A minibinder against a homing endonuclease, edit by edit

The target is a homing endonuclease from Ahtivirus sagseatwo: MRDRDHKAEYARLTPEQKAKKIARNKLPEVIERKARWSIERESIRKQRFANNFSQVIAFFEERDNHEGCIGCGTYERLELDHINKEDKEFDPRPRMECKTMTKRQWRELDKCQLLCYDCHREKTANQNRK

The starting design is an 80-residue minibinder: QSSLATARRIAERVLGIKDPKVRRRFKNLIEFALTSNLKEKVLKNFNRHIKRDLGELLPSIEAFDLFLPIARELAREAAQ

The predicted pose of the binder on its target:
Amino acid sequence: MRDRDHKAEYARLTPEQKAKKIARNKLPEVIERKARWSIERESIRKQRFANNFSQVIAFFEERDNHEGCIGCGTYERLELDHINKEDKEFDPRPRMECKTMTKRQWRELDKCQLLCYDCHREKTANQNRK
Amino acid sequence: QSSLATARRIAERVLGIKDPKVRRRFKNLIEFALTSNLKEKVLKNFNRHIKRDLGELLPSIEAFDLFLPIARELAREAAQ
């Protein structure tokens, strides 16, 4: 399915052929197969994120000689925090579902530090009070 | 040694670190700690870093609370 251009194939079909294909797609067996493919794709995205985030942790360990959250050192609920919000070009987290991290992604990550949810919330609160 | 003397000695050692990446980390650690309500967790983590990098330990929250303003003042003086 990924290697096919279904839009082009579908556009060439007659109204009757389109109606038949729609009916086939409503079959319980076809619906179940598509659901399994969706689960598999989600699993692949999660695996890629996990692998890439592991590399991100190693990147910060090498850069700054630290473990986990810069505030408290936990590895739980780690977030990426831009040290200076003025330097932010994009949010690097959604792009970490990729197969291979790009040089542009690593340059953006170099502007960040690891903070857990609690420490990240504290930093944001302190910035708003100033 | 008193808590104040310990805090001042460690602050001077931390601000004497020459590696820019290690200084950046300690700057961020100190800035976060100055306003944090999570002092126990923050001190525990801070002590891991100074023990590893300097062989030092702040023994209490009291010593840490004395350390933070001293380190801030020393950093301000170095910038002038």

The site on the target includes a loop running from Asp64 to Gly73, which holds acidic side chains, glycines, cysteines and the hydrophobic Ile70. Glu62 and Arg63 lead into it from a helix. Nearby are the strand residues Ile83, Gln113 and Leu115, and a helical surface made of Cys119, Glu122, Lys123, Asn126 and Gln127. All structures and binding outcomes here are computational estimates, and none has been measured. Each step edits the best design so far, the incumbent, and is judged against it.

The first step puts isoleucine in place of Arg25, in the binder's second helix. The model cannot place the starting design reliably on the target, so the arginine has no assignable partners. The variant is a poorer predicted binder and is dropped. Its placement is uncertain too, which leaves no contacts to explain the cost of trading a long cation for a branched hydrophobe.

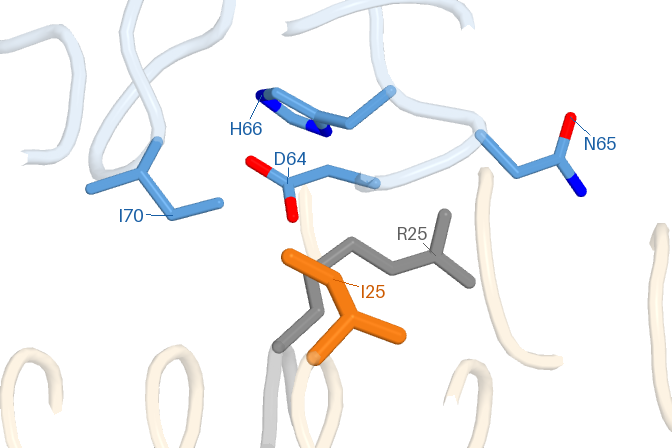
Isoleucine in place of binder Arg25, with the old side chain gray, the new one orange, and target Asp64, Asn65, His66 and Ile70 blue. Throughout, dashed lines are the polar contacts of just the one model drawn; the discussion ignores those that don't recur across predictions.

Next comes phenylalanine in place of Leu29, a turn along the same helix and likewise without known partners. Predicted binding is about the same, so leucine stays. The larger, aromatic side chain still leaves the binder without a settled position.

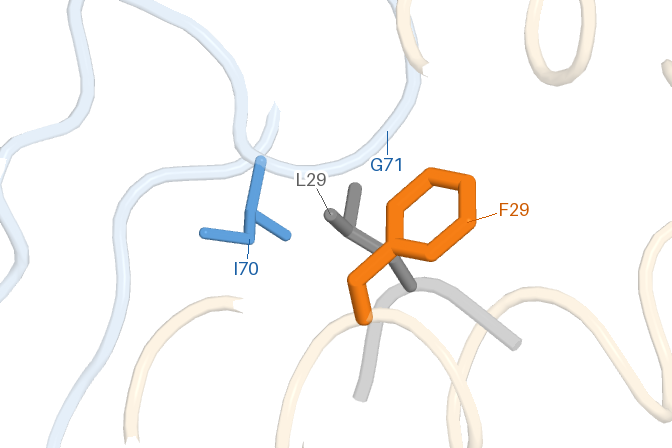
Phenylalanine in place of binder Leu29, with target Ile70 and Gly71.

The next step combines leucine in place of Asn37, in the loop after the binder's second helix, with tyrosine in place of Asn45, in its third helix. Neither asparagine has contacts we can trust. By the model, this design is less likely to bind, and it is set aside. Both edits add hydrophobic surface, but no clear docking emerges and their effects cannot be separated.

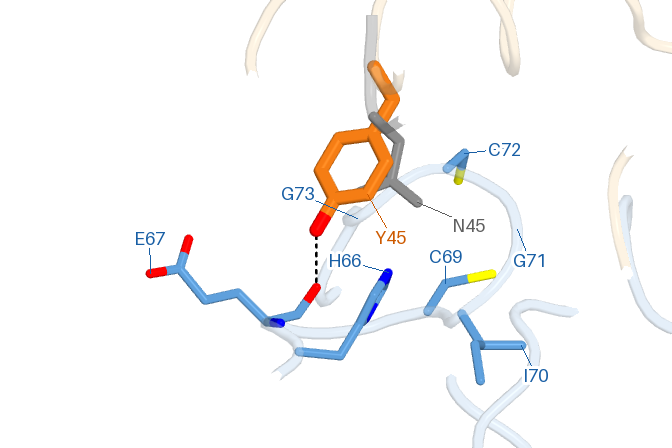
Tyrosine in place of binder Asn45, with target loop residues including His66, Glu67, Ile70 and Cys72.

Still on the starting design, with its contacts undefined, glutamate goes in place of Leu4 in the first helix and asparagine in place of Glu31 in the second. The result is a better predicted binder and becomes the incumbent. It now docks in a definite way, yet neither new residue touches the target consistently. The effect may be indirect, through the binder's fold or charge distribution, and neither edit can be credited alone.

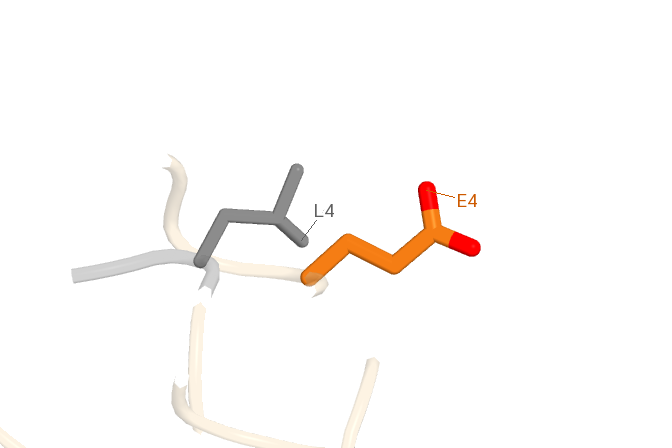
Glutamate in place of binder Leu4, with no target residue near enough to draw.

On that background comes glycine in place of Asn37, the binder loop residue whose backbone hydrogen bonds to target Glu122. The edit is predicted to stabilize the complex and is carried forward. The backbone bond now goes to target Asn126, binder Phe32 and Ser36 settle against target Lys123, and binder Lys21 forms a salt bridge with target Glu62. In exchange, binder Arg24, Asn28 and Phe32 give up contacts with target Asp110, Ile70 and Cys119, respectively. Glycine allows backbone angles that other residues find costly, and probably lets the loop sit more comfortably along the target helix.

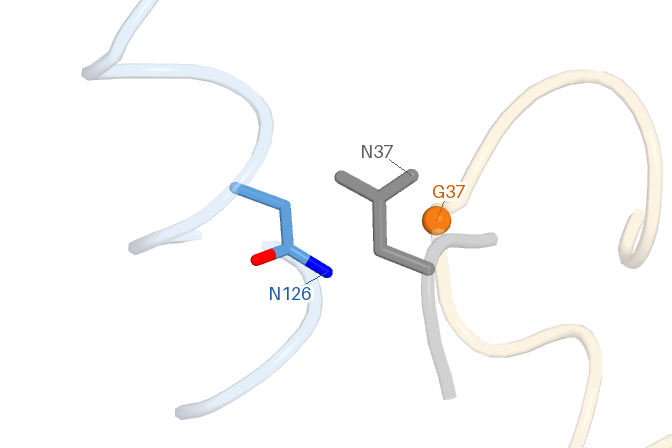
Glycine in place of binder Asn37, with the old binder laid onto the new pose beside target Asn126.

In the binder's third helix, tyrosine goes in place of Lys41, which forms a salt bridge with target Glu122. The model finds this design far less likely to bind, and lysine stays. The ring lies against target Cys119 and Glu122, while binder Phe32 comes away from target Lys123. Neutral packing is apparently a poor substitute for a positive charge beside that carboxylate.

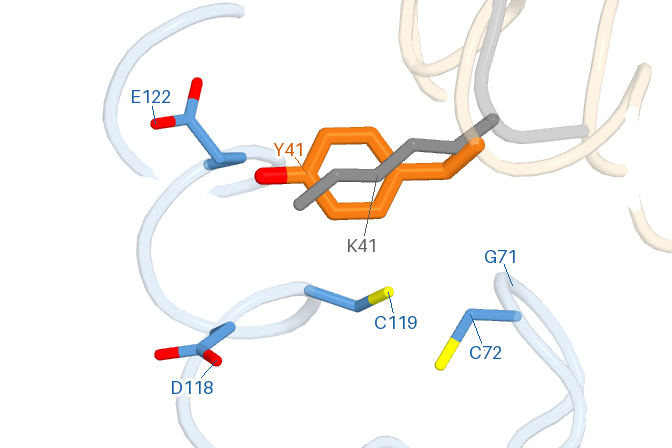
Tyrosine in place of binder Lys41, with target Gly71, Cys72, Asp118, Cys119 and Glu122.

Back in the binder's loop, the edit is lysine in place of Ser36, which rests against target Lys123 and bonds through its backbone to target Asn126. This is a much poorer predicted binder and is discarded. The lysine pairs with target Glu122, binder Gly37 loses its bond to Asn126, and binder Thr35 takes up that partner. Binder His49 also gains a hydrogen bond to target His66. The new salt bridge seems to come at the price of the loop's close fit.

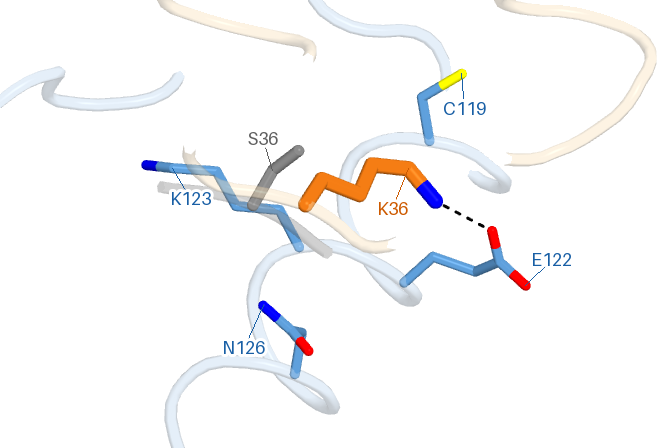
Lysine in place of binder Ser36, with target Cys119, Glu122, Lys123 and Asn126.

The following step flanks that loop, with glutamine in place of Thr35 in the second helix and lysine in place of Val42 in the third. The threonine only grazes target Gln127, and the valine sits against target Gly71. Together the edits are predicted to destabilize the complex greatly, and neither is kept. Gln35 takes over the contacts with target Lys123 and Asn126 that binder Ser36 and Gly37 lose, and Lys42 pairs with target Glu122. Displacement of the loop is a plausible cause, though this step cannot apportion the blame.

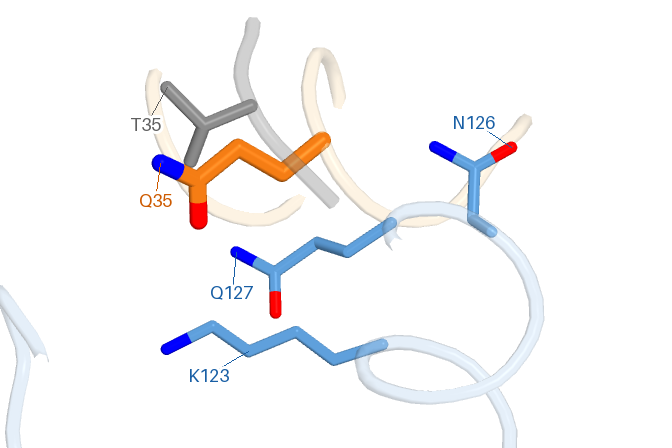
Glutamine in place of binder Thr35, with target Lys123, Asn126 and Gln127.

Then comes glutamine in place of binder Arg25, which at this point only brushes target Asp64, Asn65 and Glu67. Binding becomes less likely, by the model, so arginine remains. Glutamine actually makes closer contact, lying against Asp64 and Asn65 and hydrogen bonding to the latter. A positive charge near this acidic loop may be worth more than a snug neutral contact.

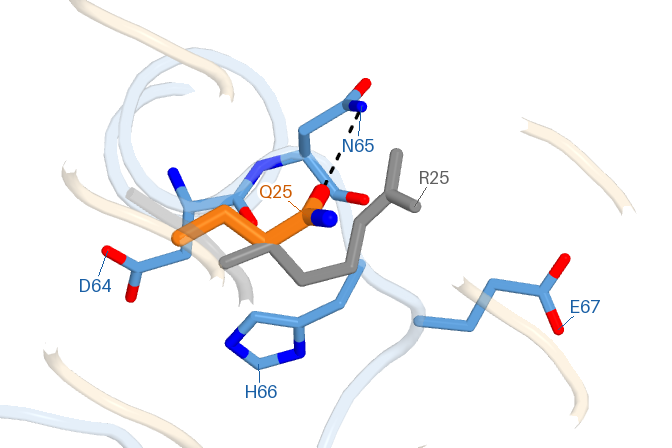
Glutamine in place of binder Arg25, with target Asp64, Asn65, His66 and Glu67.

The next edit is methionine in place of binder Leu29, which leans on target Ile70. It gives a better predicted binder, the new incumbent. Methionine touches the same isoleucine, and the visible gain is a turn away, where binder Arg25 now hydrogen bonds to the backbone of target Glu67, Gly68 and Cys69. The flexible, unbranched side chain may let the helix settle so that the arginine can reach. Rigid phenylalanine brings no gain at this position, although that comparison comes from the undocked starting design.

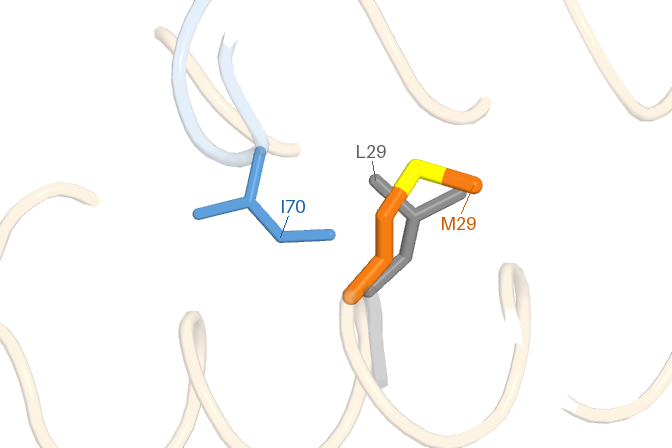
Methionine in place of binder Leu29, with target Ile70.

With Met29 installed, asparagine goes in place of binder Ser36, whose partners are still target Lys123 and Asn126. The complex is predicted to be strongly destabilized, and serine stays. The asparagine only skims the target helix, and the whole binder shifts. Its Arg25 leaves target Glu67 and Gly68 for the backbone of Asn65, while its Lys21 and Arg24 find new hydrogen bonds at target Asn65 and Arg63. Taken with the lysine result, this suggests that position 36 needs a small side chain.

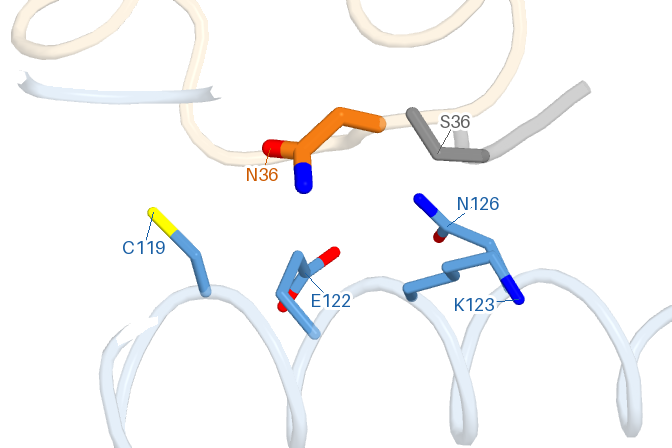
Asparagine in place of binder Ser36, with target Cys119, Glu122, Lys123 and Asn126.

Lysine in place of binder Val42 now comes alone, in an incumbent where the valine makes only glancing contact with target Gly71. By the model, the variant is far less likely to bind, and it is dropped. Lys42 forms a salt bridge with target Glu122, and binder Arg24 gains one with target Asp64, but binder Arg25 slides from target Glu67 and Gly68 toward Asn65 and His66. Glu122 already has a partner in binder Lys41, so another lysine may add little while drawing the binder out of register.

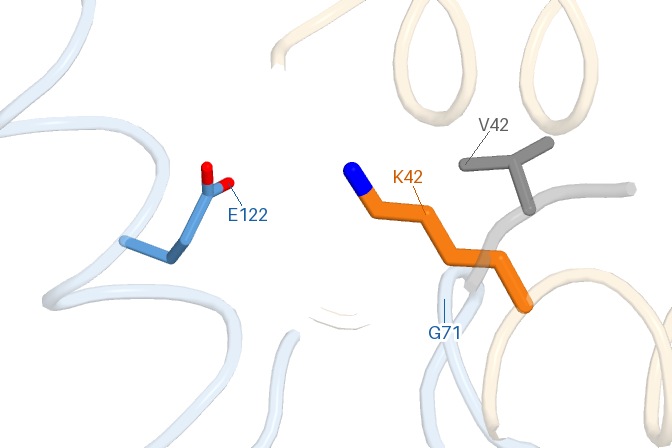
Lysine in place of binder Val42, with target Gly71 and Glu122.

Glutamine in place of binder Thr35 also gets a step to itself, with the threonine again just reaching target Gln127. The design is a poorer predicted binder, so the incumbent holds. Gln35 lies against target Lys123 and bonds through its backbone to Asn126, while binder Arg25 makes the same slide toward target Asn65 and His66. A gain at one end of the second helix seems to be paid for at the other.

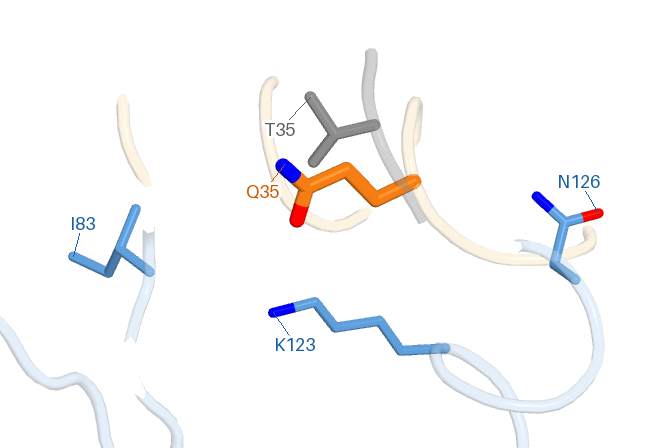
Glutamine in place of binder Thr35, with target Ile83, Lys123 and Asn126.

Another pairing in the binder puts lysine in place of both Arg25 and Val42. The arginine bonds to the backbone of target Glu67, Gly68 and Cys69 and lies against Glu67 and Ile70, whereas the valine hardly reaches target Gly71. The pair is predicted to destabilize the complex severely and is rejected. Lys25 moves to target Asn65 and His66, Lys42 pairs with target Glu122, and the binder shifts, taking its Met29 and Phe32 off target Ile70. Lysine cannot reproduce arginine's broad array of hydrogen-bond donors, but Lys42 is very costly alone, so the share due to Lys25 is unknown.

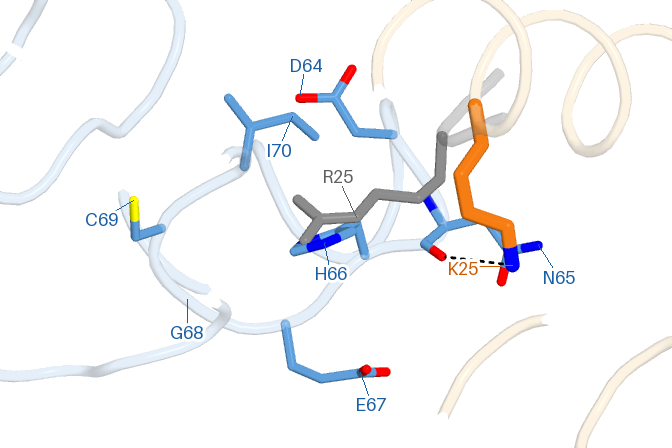
Lysine in place of binder Arg25, with the target loop from Asp64 to Ile70.

At the start of the binder's third helix, asparagine goes in place of Lys39, which has no lasting contact with the target. The model rates binding as less likely, and lysine is retained. Asparagine finds no steady partner either. Binder Phe32, Thr35 and Asn45 gain contacts with target Cys119, Asn126 and Gly71, respectively, while binder Arg25 lets go of target Glu67 and Gly68. Nothing at position 39 itself explains this, though the lost charge or an altered helix start could contribute.

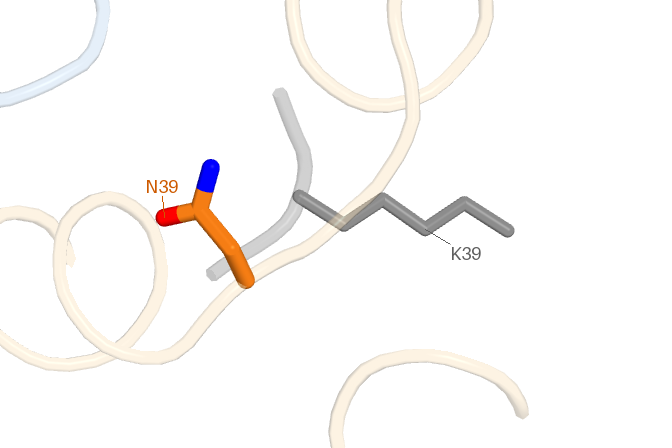
Asparagine in place of binder Lys39, with the old binder laid onto the new pose and no target residue near enough to draw.

Tyrosine in place of binder Lys41 returns, now alongside Met29, with the lysine still paired to target Glu122. The outcome is a far poorer predicted binder, and the incumbent is unchanged. This time the model cannot settle on a docking at all, which strengthens the inference that the salt bridge anchors this side of the interface.

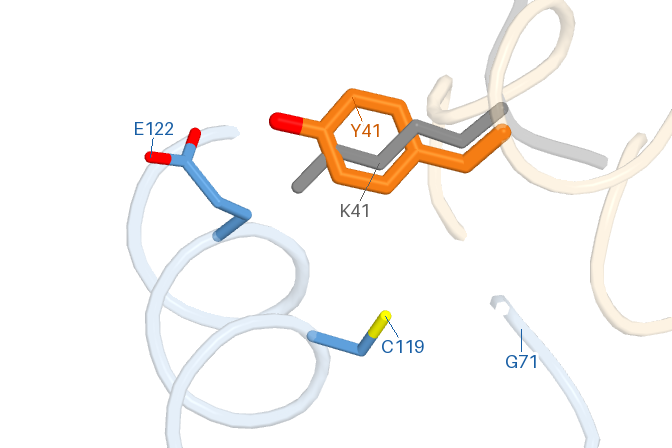
Tyrosine in place of binder Lys41, with target Gly71, Cys119 and Glu122.

Next is glutamate in place of binder Arg25, the residue bonded to the target backbone from Glu67 to Cys69. This is predicted to destabilize the complex greatly and is not kept. Glutamate engages only target Asn65. Binder Arg24 and Asn28 pick up target Asp64, but farther off binder Ser36 and Gly37 lose their bonds to target Asn126. A carboxylate cannot donate hydrogen bonds to backbone carbonyls, and is probably repelled by the acidic loop as well.

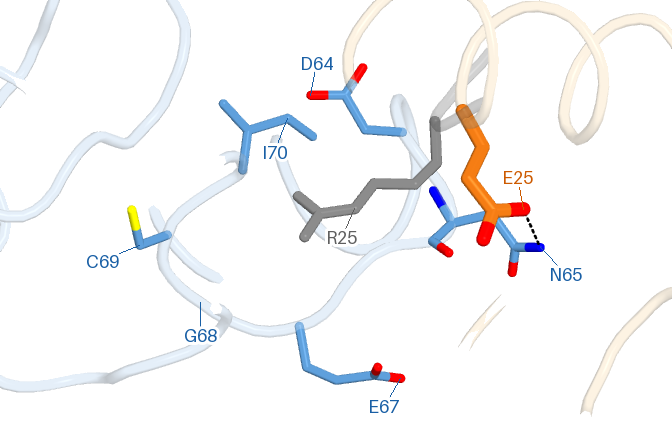
Glutamate in place of binder Arg25, with target Asp64, Asn65 and Glu67 through Ile70.

Leucine then goes in place of both Asn28, in the binder's second helix, and Ile50, in its third. The asparagine touches target Ile70, while Ile50 has no regular partner on the target. The design is less likely to bind, by the model, and both edits are dropped. Leu28 spreads across target Asp64, Ile70 and Ile83, and binder Arg24 pairs with Asp64, but binder Arg25 trades target Glu67 and Gly68 for Asn65. The wider packing may not repay that trade, and an effect of Leu50 within the binder cannot be excluded.

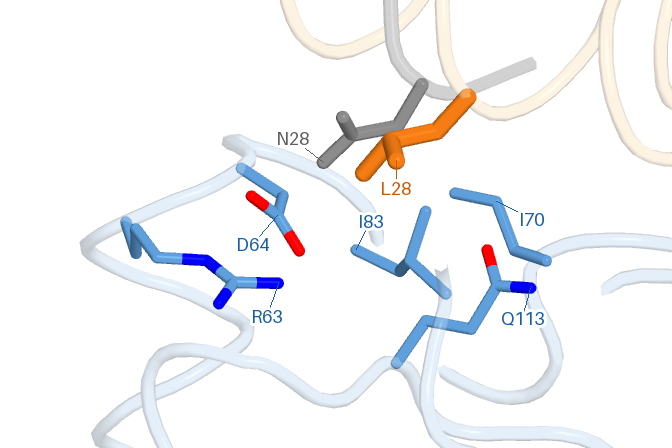
Leucine in place of binder Asn28, with target Arg63, Asp64, Ile70, Ile83 and Gln113.

Leucine in place of binder Asn28 is also combined with lysine in place of binder Val42, the old residues touching target Ile70 and, faintly, Gly71. This is a poorer predicted binder, and the incumbent stands. Leu28 makes the same wider contacts, and binder Arg25 again moves to target Asn65. The loss is milder than in the other Lys42 designs, and here that lysine only grazes target Gly71 and Glu122. That fits the idea that its salt bridge pulls the binder out of place, without proving it.

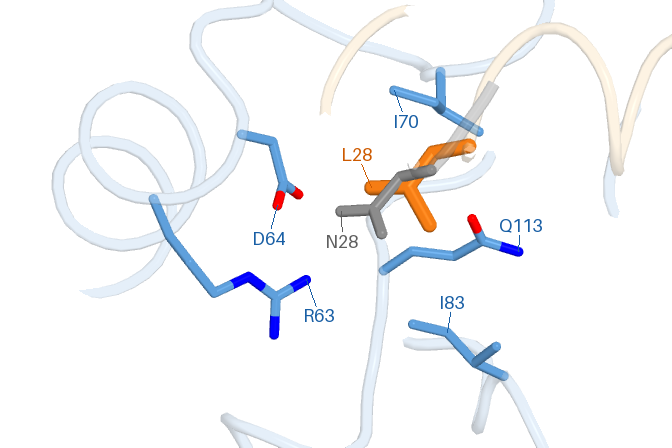
Leucine in place of binder Asn28, beside target Arg63, Asp64, Ile70, Ile83 and Gln113.

The best design overall carries Glu4, Met29, Asn31 and Gly37. It is a far better predicted binder than the start, with a confidently modelled interface.

Its sequence is: QSSEATARRIAERVLGIKDPKVRRRFKNMINFALTSGLKEKVLKNFNRHIKRDLGELLPSIEAFDLFLPIARELAREAAQ

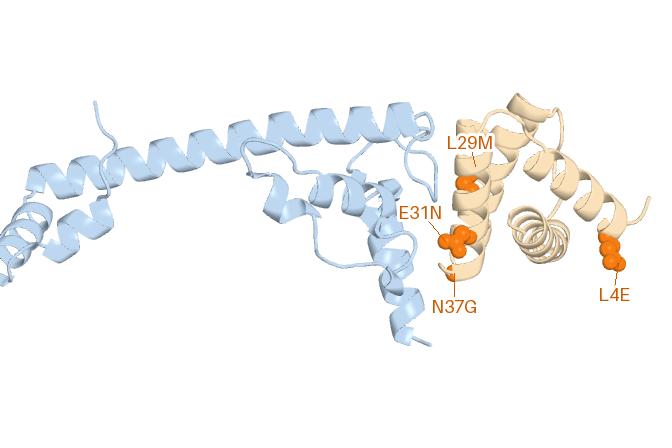
The whole final complex, with the target pale blue, the binder pale orange and the side chains that differ from the start as orange spheres.

The predictions favor a binder that holds the target's loop and its Glu122 helix at once. At the loop, they favor arginine at binder position 25, bonded to the backbone of target Glu67, Gly68 and Cys69. Around target Ile70 they favor flexible methionine at 29, accompanied by binder Asn28 and Phe32, whose ring also spans to target Gly71, Leu115 and Lys123. At the edges, binder Lys21 and Arg24 meet target Glu62 through Asn65, binder Asn45 touches target Cys72, and binder His49 and Arg52 meet target Glu67, the arginine through a salt bridge. Phe32 and these edge residues are never edited alone, so their preferences remain open.

At the target helix, the predictions favor a compact binder loop, with small serine at 36 and glycine at 37 offering their backbone to target Asn126. Beside them, binder Leu38 rests on target Cys119 and Glu122, and a positive lysine at 41 pairs with Glu122. Binder Thr35, Lys39, Val42 and the Glu4 and Asn31 pair are also worth keeping in the model, despite little or no direct contact. The predictions disfavor a neutral or acidic residue at 25, larger side chains at 35 or 36, tyrosine at 41 and an extra lysine at 42. A new salt bridge or broader packing does not improve predicted binding here when it comes with Arg25 slipping along the target loop or Gly37 leaving target Asn126.